# Substitutions in a helical minibinder against ribosomal protein uL22

The surface this binder covers combines helices, loops and a little β-strand, with nonpolar side chains lying among charged groups and exposed backbone. It belongs to the large ribosomal subunit protein uL22 from Verrucomicrobiota. In what follows, the structures and binding effects come from computation, not from experiment.

Target sequence: MEILAVTKGVRMSPLKVRAVTTQIQGMHALEAQALLANVPRKSARLVSKTLKSAMANAENIIDEWKVEDLRDRISELEQKVSSTNNKKTRRSSQAKIDAYQSFIDSPHKLEQTMLYIKEATVGDAPTMKRWRPRARGSASPILKRSCHIRIVLTDQI

Starting binder, 94 residues: NLRRKRRQIRKLIRRVVRELRRQVPRQRRLLRRNKRNVYEVYLYDDDLDEEERRELIRNLIKILKRSFRRRMRDYFRRKIRILRYRIRRVLRQQ

This is the structural model for those sequences.
Amino acid sequence: MEILAVTKGVRMSPLKVRAVTTQIQGMHALEAQALLANVPRKSARLVSKTLKSAMANAENIIDEWKVEDLRDRISELEQKVSSTNNKKTRRSSQAKIDAYQSFIDSPHKLEQTMLYIKEATVGDAPTMKRWRPRARGSASPILKRSCHIRIVLTDQI
Amino acid sequence: NLRRKRRQIRKLIRRVVRELRRQVPRQRRLLRRNKRNVYEVYLYDDDLDEEERRELIRNLIKILKRSFRRRMRDYFRRKIRILRYRIRRVLRQQ
């Protein structure tokens, strides 16, 4: 299970944000939140906001995945595996069964404590130009960099 | 047939052992990399005095180590649980 959150158009240099996202790669999501809370930088607050969004998305999905419903789906897929002659369909169905069973057998019921950061990456976004007045009636450009913050959570390392 | 089931179970066990032998070193390397990144970013941070910088680095390293221990514990528990389930399925086969 992978959960995505993206914050686009963040008014911060990609380099400044990448310094923070590289620190949290592979971490437990709640421990990453604790780490970000200790960093005295605006970039850490921006990354933390995207991480909170990813964790909220995960809670919504987990709420939709009730254990009883997954057991029923596993039962249906097991019948399909028994009844099909198609080797490709059988492998696909078995992979789904294994994923659902792994979720049910996990000690997690549905907690944010079970999520890890699979990816925390930063993409470049369009640079805005601002103009600084100079003597003699001219202006020089000021570059305002921006970025996209992408976080993918997983329940498996 | 009991001989066939035994072979299937041995395959399952070998697969889990192979995954564990691969994943543990990967997670150790990740922890080392994360610690290195903390030092690279904060060791010469001019916004903090030397005491604040040391305390910050110490706290971040503590969090990274706690995350590593928890990840490994959760990973081992999950692999063992799945292995037990798969062995039971093999034993139920006719």

The binder's second helix runs across target Met27, Glu31 and Leu35 and on toward Tyr116. Its first helix meets target Gln23, Gln25 and the terminal Ile157, and its connecting loop lies by target Pro40 and Arg41.

Each mutant is built on and compared with the reference, the best design up to that point, which is initially the starting binder. All substitutions are in the binder. They come in groups, so an outcome belongs to the whole group.

## Leucine 56 to lysine, leucine 64 to valine, arginine 71 to methionine, arginine 78 to histidine

All these sites lie in the second helix. Binder Leu56 rests against target Asn38 and Pro40, and binder Leu64 against target Met27 and Leu35. Binder Arg71 touches target Tyr116 and hydrogen-bonds to the Gly26 backbone, while binder Arg78 bonds to the backbone of target Asp155.

Predicted binding is much weaker, and the mutant has no reliable placement on the target. Adding charge at one nonpolar contact while shortening another may be responsible.

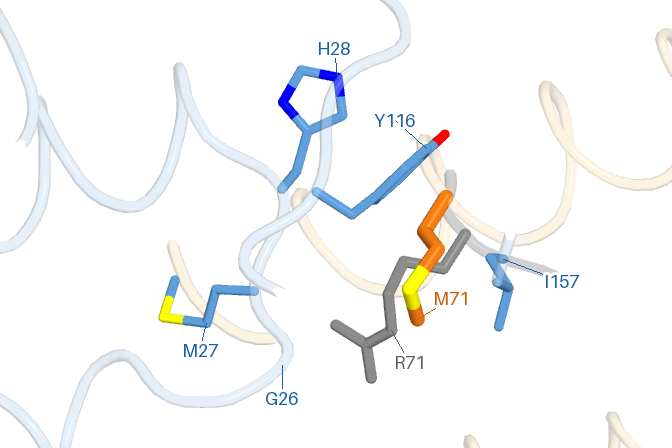
Arginine 71 to methionine near target Gly26 and Tyr116, with the old side chain gray, the new one orange and target residues blue. Dashes in these pictures mark polar contacts in a single prediction; the text counts only contacts that most of the models share.

## Leucine 56 to phenylalanine, arginine 66 to glutamine, arginine 78 to valine, arginine 89 to methionine

Besides binder Leu56 and Arg78, this group changes binder Arg66, which forms a salt bridge with target Glu31, and binder Arg89, which hydrogen-bonds to target Gln94.

The substitutions are predicted to diminish binding sharply, leaving the docking uncertain. Glutamine cannot preserve a salt bridge, and a rigid ring may fit poorly beside target Pro40.

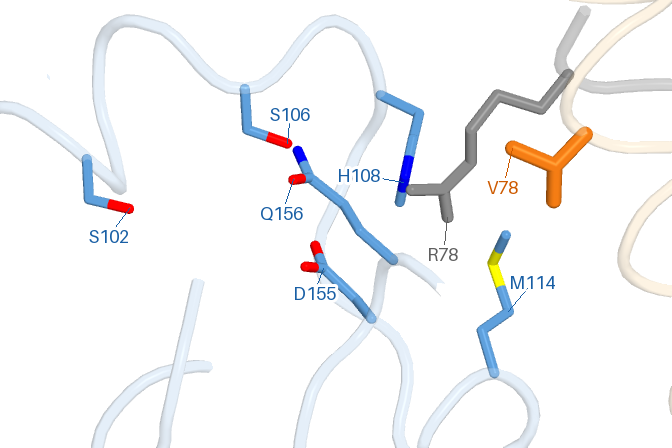
Arginine 78 to valine, with target His108, Met114 and Asp155.

## Glutamine 23 to tyrosine, arginine 66 to asparagine, serine 67 to aspartate, arginine 78 to histidine

Binder Gln23, in the first helix, hydrogen-bonds to the backbone of target Ile157. Binder Ser67 bonds to the backbone of target His28 and touches Glu31. The arginines hold target Glu31 and Asp155, as before.

Here predicted binding is weaker. Binder Tyr23 only grazes target Ile157, and binder Asn66 scarcely reaches target Glu31. Binder Asp67 keeps the backbone bond and adds target Met27, while binder His78 leans on target Ile157. The binder shifts, losing its contacts with target Gln25 and Gly26 through positions 30 and 34. Trading a positive neighbor of target Glu31 for a negative one probably contributes.

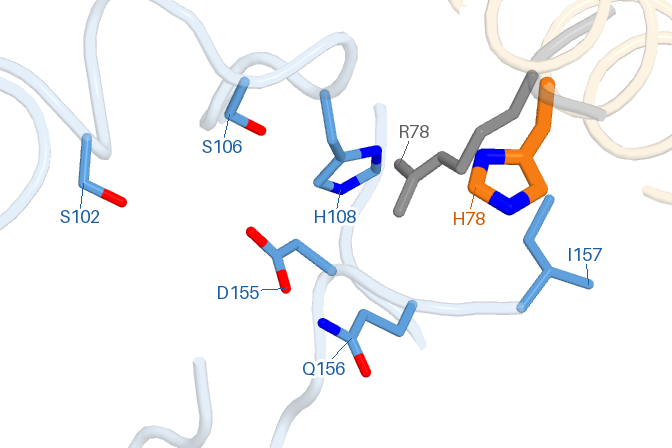
Arginine 78 to histidine, with target His108, Asp155 and Ile157.

## Leucine 30 to methionine, serine 67 to glycine, arginine 89 to methionine

Binder Leu30, in the first helix, covers target Gln25 and Gly26. Binder Ser67 and Arg89 supply hydrogen bonds to target His28 and Gln94, respectively.

This mutant's predicted binding is far weaker, with no dependable model of the complex. Glycine removes the serine hydroxyl and tends to loosen helices, either of which could matter.

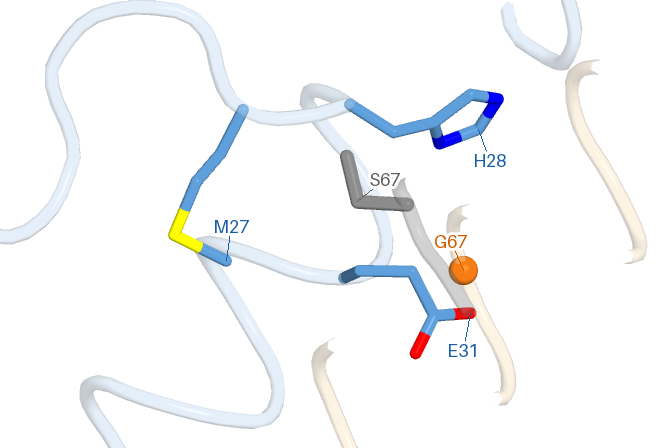
Serine 67 to glycine beside target Met27, His28 and Glu31.

## Arginine 70 to methionine, arginine 81 to glutamate, arginine 89 to aspartate

Binder Arg70 hydrogen-bonds to target His28 and pairs with Glu31. Farther along the second helix, binder Arg81 touches target Asp105 and binder Arg89 bonds to target Gln94.

The group is predicted to boost binding, and the mutant becomes the reference. Binder Met70 lies against target His28 and Glu31, while the new acidic residues find no lasting partner. The end of the helix releases target Asp98 and Gln101, but binder Asp74 and Arg78 gain target Met114, and the latter also meets target His108. A closer fit there may outweigh the lost polar bonds.

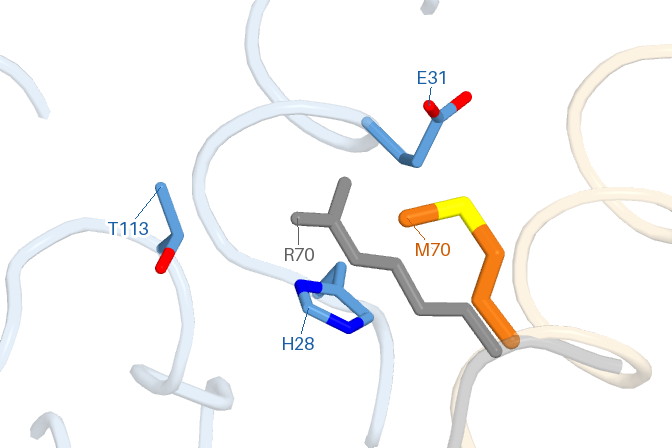
Arginine 70 to methionine, with target His28, Glu31 and Thr113.

## Isoleucine 63 to serine, leucine 64 to valine, methionine 70 to histidine

Binder Ile63 sits against target Glu31, Ala34 and Leu35, next to binder Leu64 on target Met27 and Leu35. Binder Met70 covers target His28 and Glu31.

Predicted binding becomes much weaker, and no clear binding mode emerges. Shrinking both neighboring side chains probably leaves target Leu35 poorly covered.

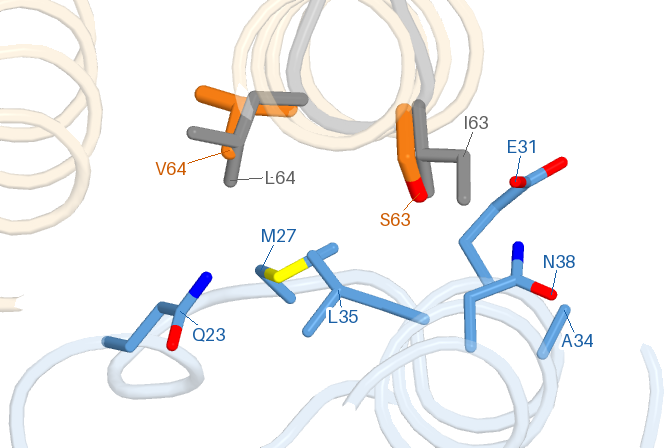
Isoleucine 63 to serine and leucine 64 to valine around target Met27, Ala34 and Leu35.

## Leucine 30 to tyrosine, asparagine 59 to leucine

Binder Leu30 contacts target Gln25 and Gly26, whereas binder Asn59, in the second helix, only brushes target Asn38.

Together the substitutions are predicted to diminish binding greatly, and the binder's position is unresolved. Tyrosine may be too bulky against the target loop, although the leucine could also be at fault.

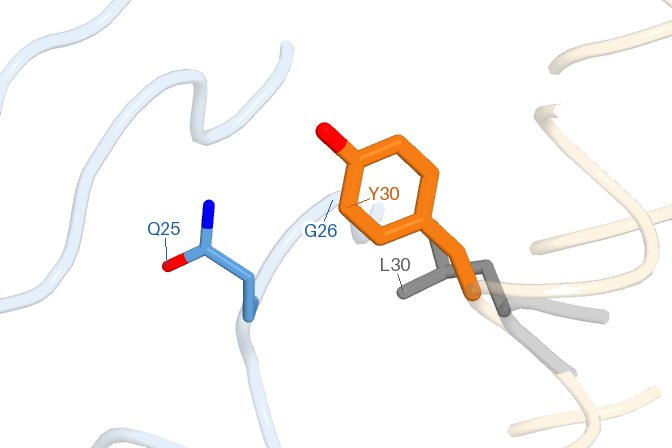
Leucine 30 to tyrosine beside target Gln25 and Gly26.

## Isoleucine 63 to alanine, leucine 64 to proline

Binder Ile63 and Leu64 jointly cover the patch formed by target Met27, Ala34 and Leu35.

With this pair, predicted binding is far weaker and the docking unreliable. Alanine offers little surface, and proline, lacking a backbone NH, probably distorts the helix where it meets the target.

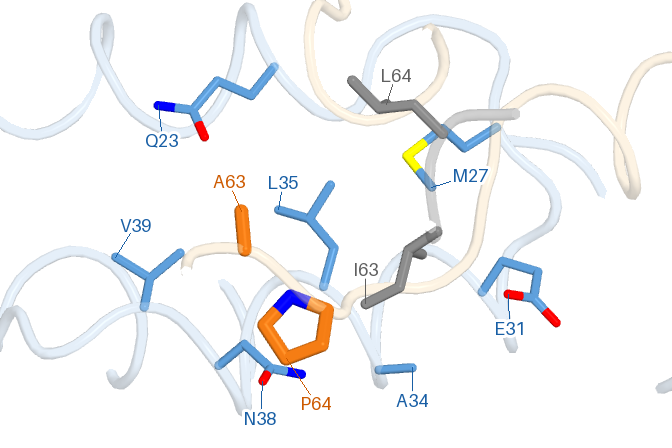
Isoleucine 63 to alanine and leucine 64 to proline, overlaid on the reference pose near target Met27 and Leu35.

## Aspartate 45 to arginine, leucine 64 to glutamate, isoleucine 82 to threonine

Binder Asp45, in the loop, forms a salt bridge with target Arg41. Binder Leu64 contacts target Met27 and Leu35, and binder Ile82 touches target His108.

The mutant has much weaker predicted binding and no convincing placement. Charge is a plausible cause: arginine would repel target Arg41, and glutamate would be costly to bury against nonpolar side chains.

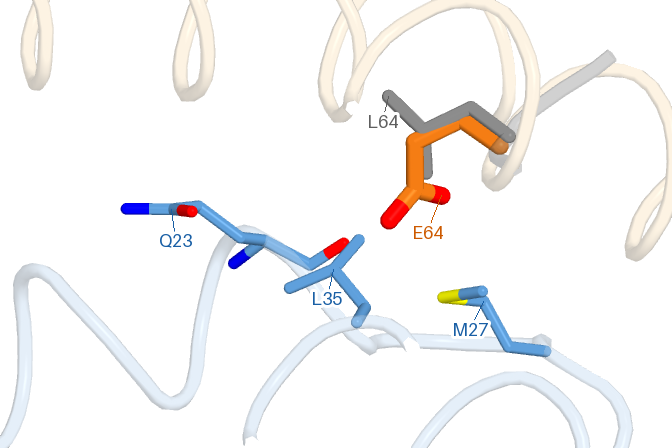
Leucine 64 to glutamate, overlaid on the reference pose with target Gln23, Met27 and Leu35.

## Leucine 60 to phenylalanine, leucine 64 to phenylalanine

Binder Leu60 nestles against target Leu35 and Val39, one helical turn from binder Leu64 on target Met27 and Leu35.

The double substitution is predicted to diminish binding severely, and the complex is poorly defined. Both sites stay hydrophobic, which suggests that the rings are the wrong size or shape.

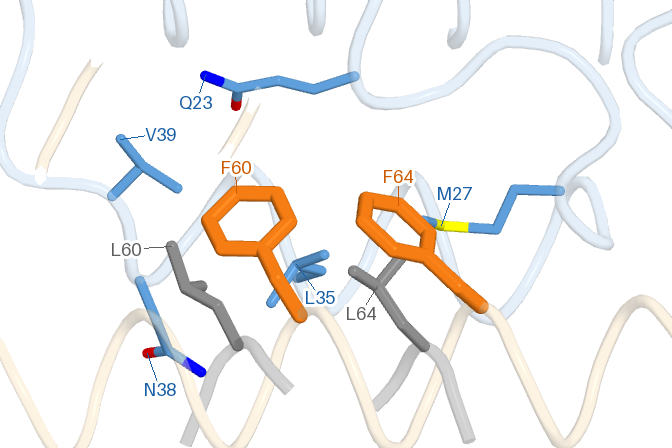
Leucines 60 and 64 to phenylalanine, with target Met27, Leu35 and Val39.

## Valine 38 to phenylalanine, leucine 48 to phenylalanine, leucine 56 to tyrosine, arginine 77 to tyrosine

Binder Val38, in the first helix, touches target Gln23. Binder Leu56 rests on target Pro40, which the loop's Leu48 just skims. Binder Arg77 has no regular partner.

Predicted binding is weaker by a wide margin, with no trustworthy pose. The added rings may crowd target Gln23 and Pro40.

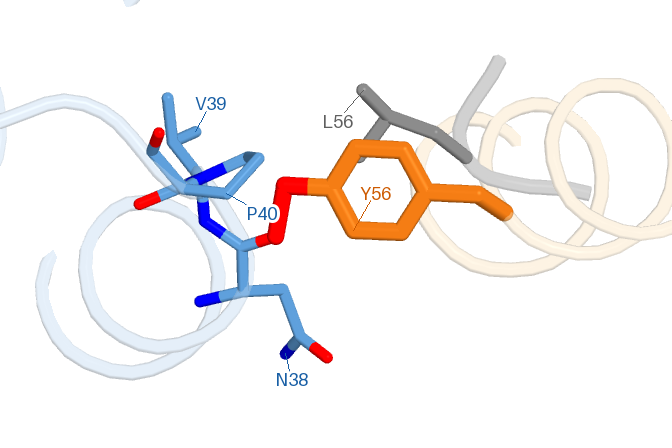
Leucine 56 to tyrosine beside target Asn38, Val39 and Pro40.

## Arginine 71 to isoleucine, glutamate 81 to arginine

Binder Arg71 bonds to the backbone of target Gly26 and lies along Met27 and Tyr116. Binder Glu81 makes no consistent contact, and its substitution restores the starting residue.

Predicted binding is stronger, so both substitutions enter the reference. Binder Ile71 gives up the hydrogen bond but fits among target Met27, His28, Tyr116 and Ile157, while binder Arg81 stays free. A compact nonpolar side chain seems to suit this pocket, though the charge change could also help. The earlier methionine at 71 came with other substitutions and was never judged alone.

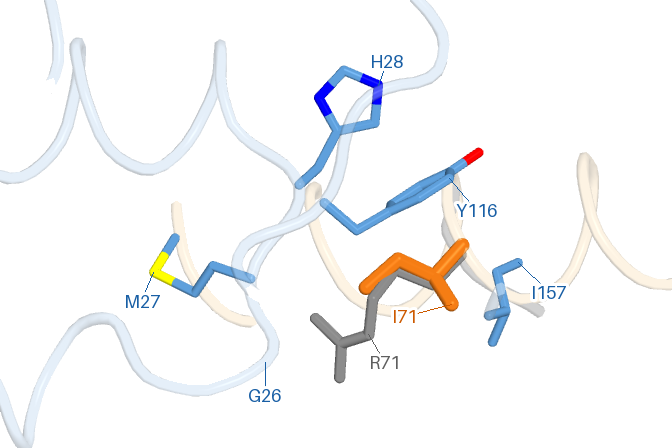
Arginine 71 to isoleucine among target Met27, His28, Tyr116 and Ile157.

## Glutamate 40 to arginine, leucine 64 to glutamine, aspartate 74 to asparagine, arginine 78 to glutamate

Binder Glu40, in the first helix, has no stable contact, and binder Leu64 covers target Met27 and Leu35. Binder Asp74 touches target Met114 and bonds to Tyr116. Binder Arg78 bonds to target His108 and the Asp155 backbone.

These substitutions are predicted to boost binding, and all are carried forward. Binder Gln64 retains the leucine's contacts and adds a hydrogen bond to the backbone of target Gln23. Binder Asn74 likewise keeps its partners and adds a bond to the backbone of target Thr113. Binder Glu78 holds only target His108, and binder Arg40 grazes target Thr22. Elsewhere, the binder gains contacts with target Thr22, Met27 and Asn38 and loses some with Gly26, Glu31 and Arg41.

The neutral amides may help because they satisfy backbone groups without burying charge. Unlike glutamate, glutamine can donate a hydrogen bond.

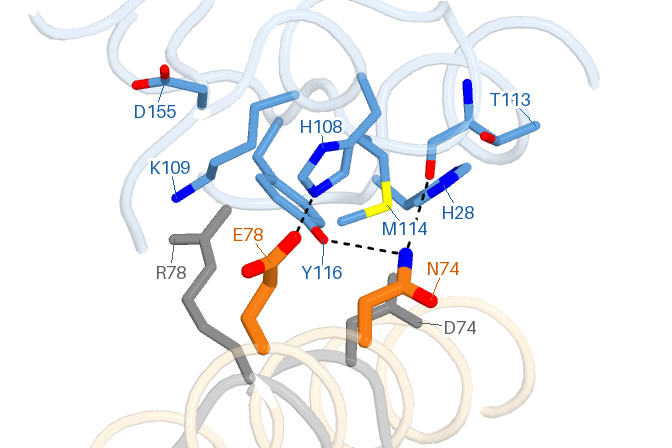
Aspartate 74 to asparagine and arginine 78 to glutamate, with target His108, Thr113, Met114 and Tyr116.

## Leucine 56 to tyrosine, leucine 60 to alanine, serine 67 to asparagine

Binder Leu56 meets target Pro40, and binder Leu60 meets target Leu35, Asn38 and Val39. Binder Ser67 sits by target Met27 and Glu31, bonded to the His28 backbone.

For this mutant, predicted binding is far weaker and the arrangement uncertain. Alanine probably leaves a gap, while the larger residues may disturb close fits on either side.

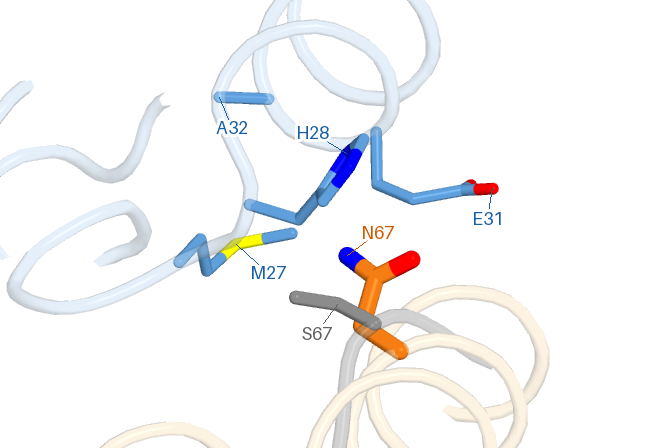
Serine 67 to asparagine, overlaid on the reference pose with target Met27, His28 and Glu31.

## Glutamine 27 to glutamate, asparagine 37 to glutamine, leucine 60 to valine

In the first helix, binder Gln27 lightly contacts target Ile157, and binder Asn37 bonds to the backbone of target Thr22. Binder Leu60 spans target Leu35, Asn38 and Val39.

The group is predicted to diminish binding steeply, leaving no credible pose. Even such conservative changes alter reach: valine may fall short, and glutamine may overshoot its backbone partner.

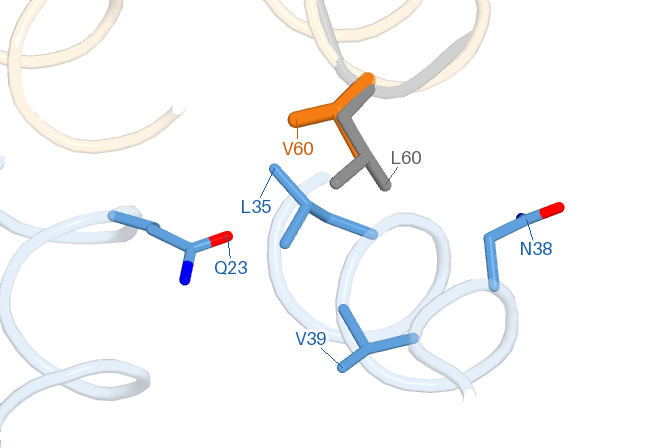
Leucine 60 to valine, overlaid on the reference pose with target Leu35, Asn38 and Val39.

## The resulting design and the target's preferences

The best design carries binder Arg40, Gln64, Met70, Ile71, Asn74, Glu78 and Asp89. Its predicted binding is much stronger than the starting binder's, and its interface is modelled with confidence.

Final sequence: NLRRKRRQIRKLIRRVVRELRRQVPRQRRLLRRNKRNVYRVYLYDDDLDEEERRELIRNLIKIQKRSFRMIMRNYFREKIRILRYRIRDVLRQQ

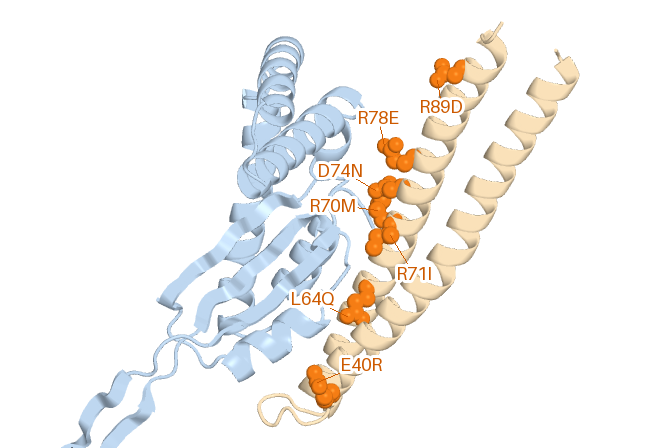
The final complex, with the target pale blue, the binder pale orange and side chains that differ from the start as orange spheres.

The predictions favor an aliphatic ridge of binder Leu56, Leu60 and Ile63 along target Ala34, Leu35, Val39 and Pro40. Near target Met27, they favor a neutral, hydrogen-bonding glutamine at binder position 64, a small serine at 67 and a compact hydrophobe at 71, with methionine at 70 covering target His28.

Around this core, the preferred design keeps binder Asp45 opposite target Arg41 and binder Arg66 opposite target Glu31. Binder Asn34, Asn37 and Asn74 bond to exposed target backbone, and binder Glu78 to target His108. The far end of the second helix appears to need no direct contact.

As far as grouped substitutions can show, the predictions argue against aromatic rings at binder positions 56, 60 and 64, shorter side chains at 60, 63 and 64, charge against the nonpolar patch, broken salt bridges at 45 and 66, and glycine or proline in the middle of the second helix.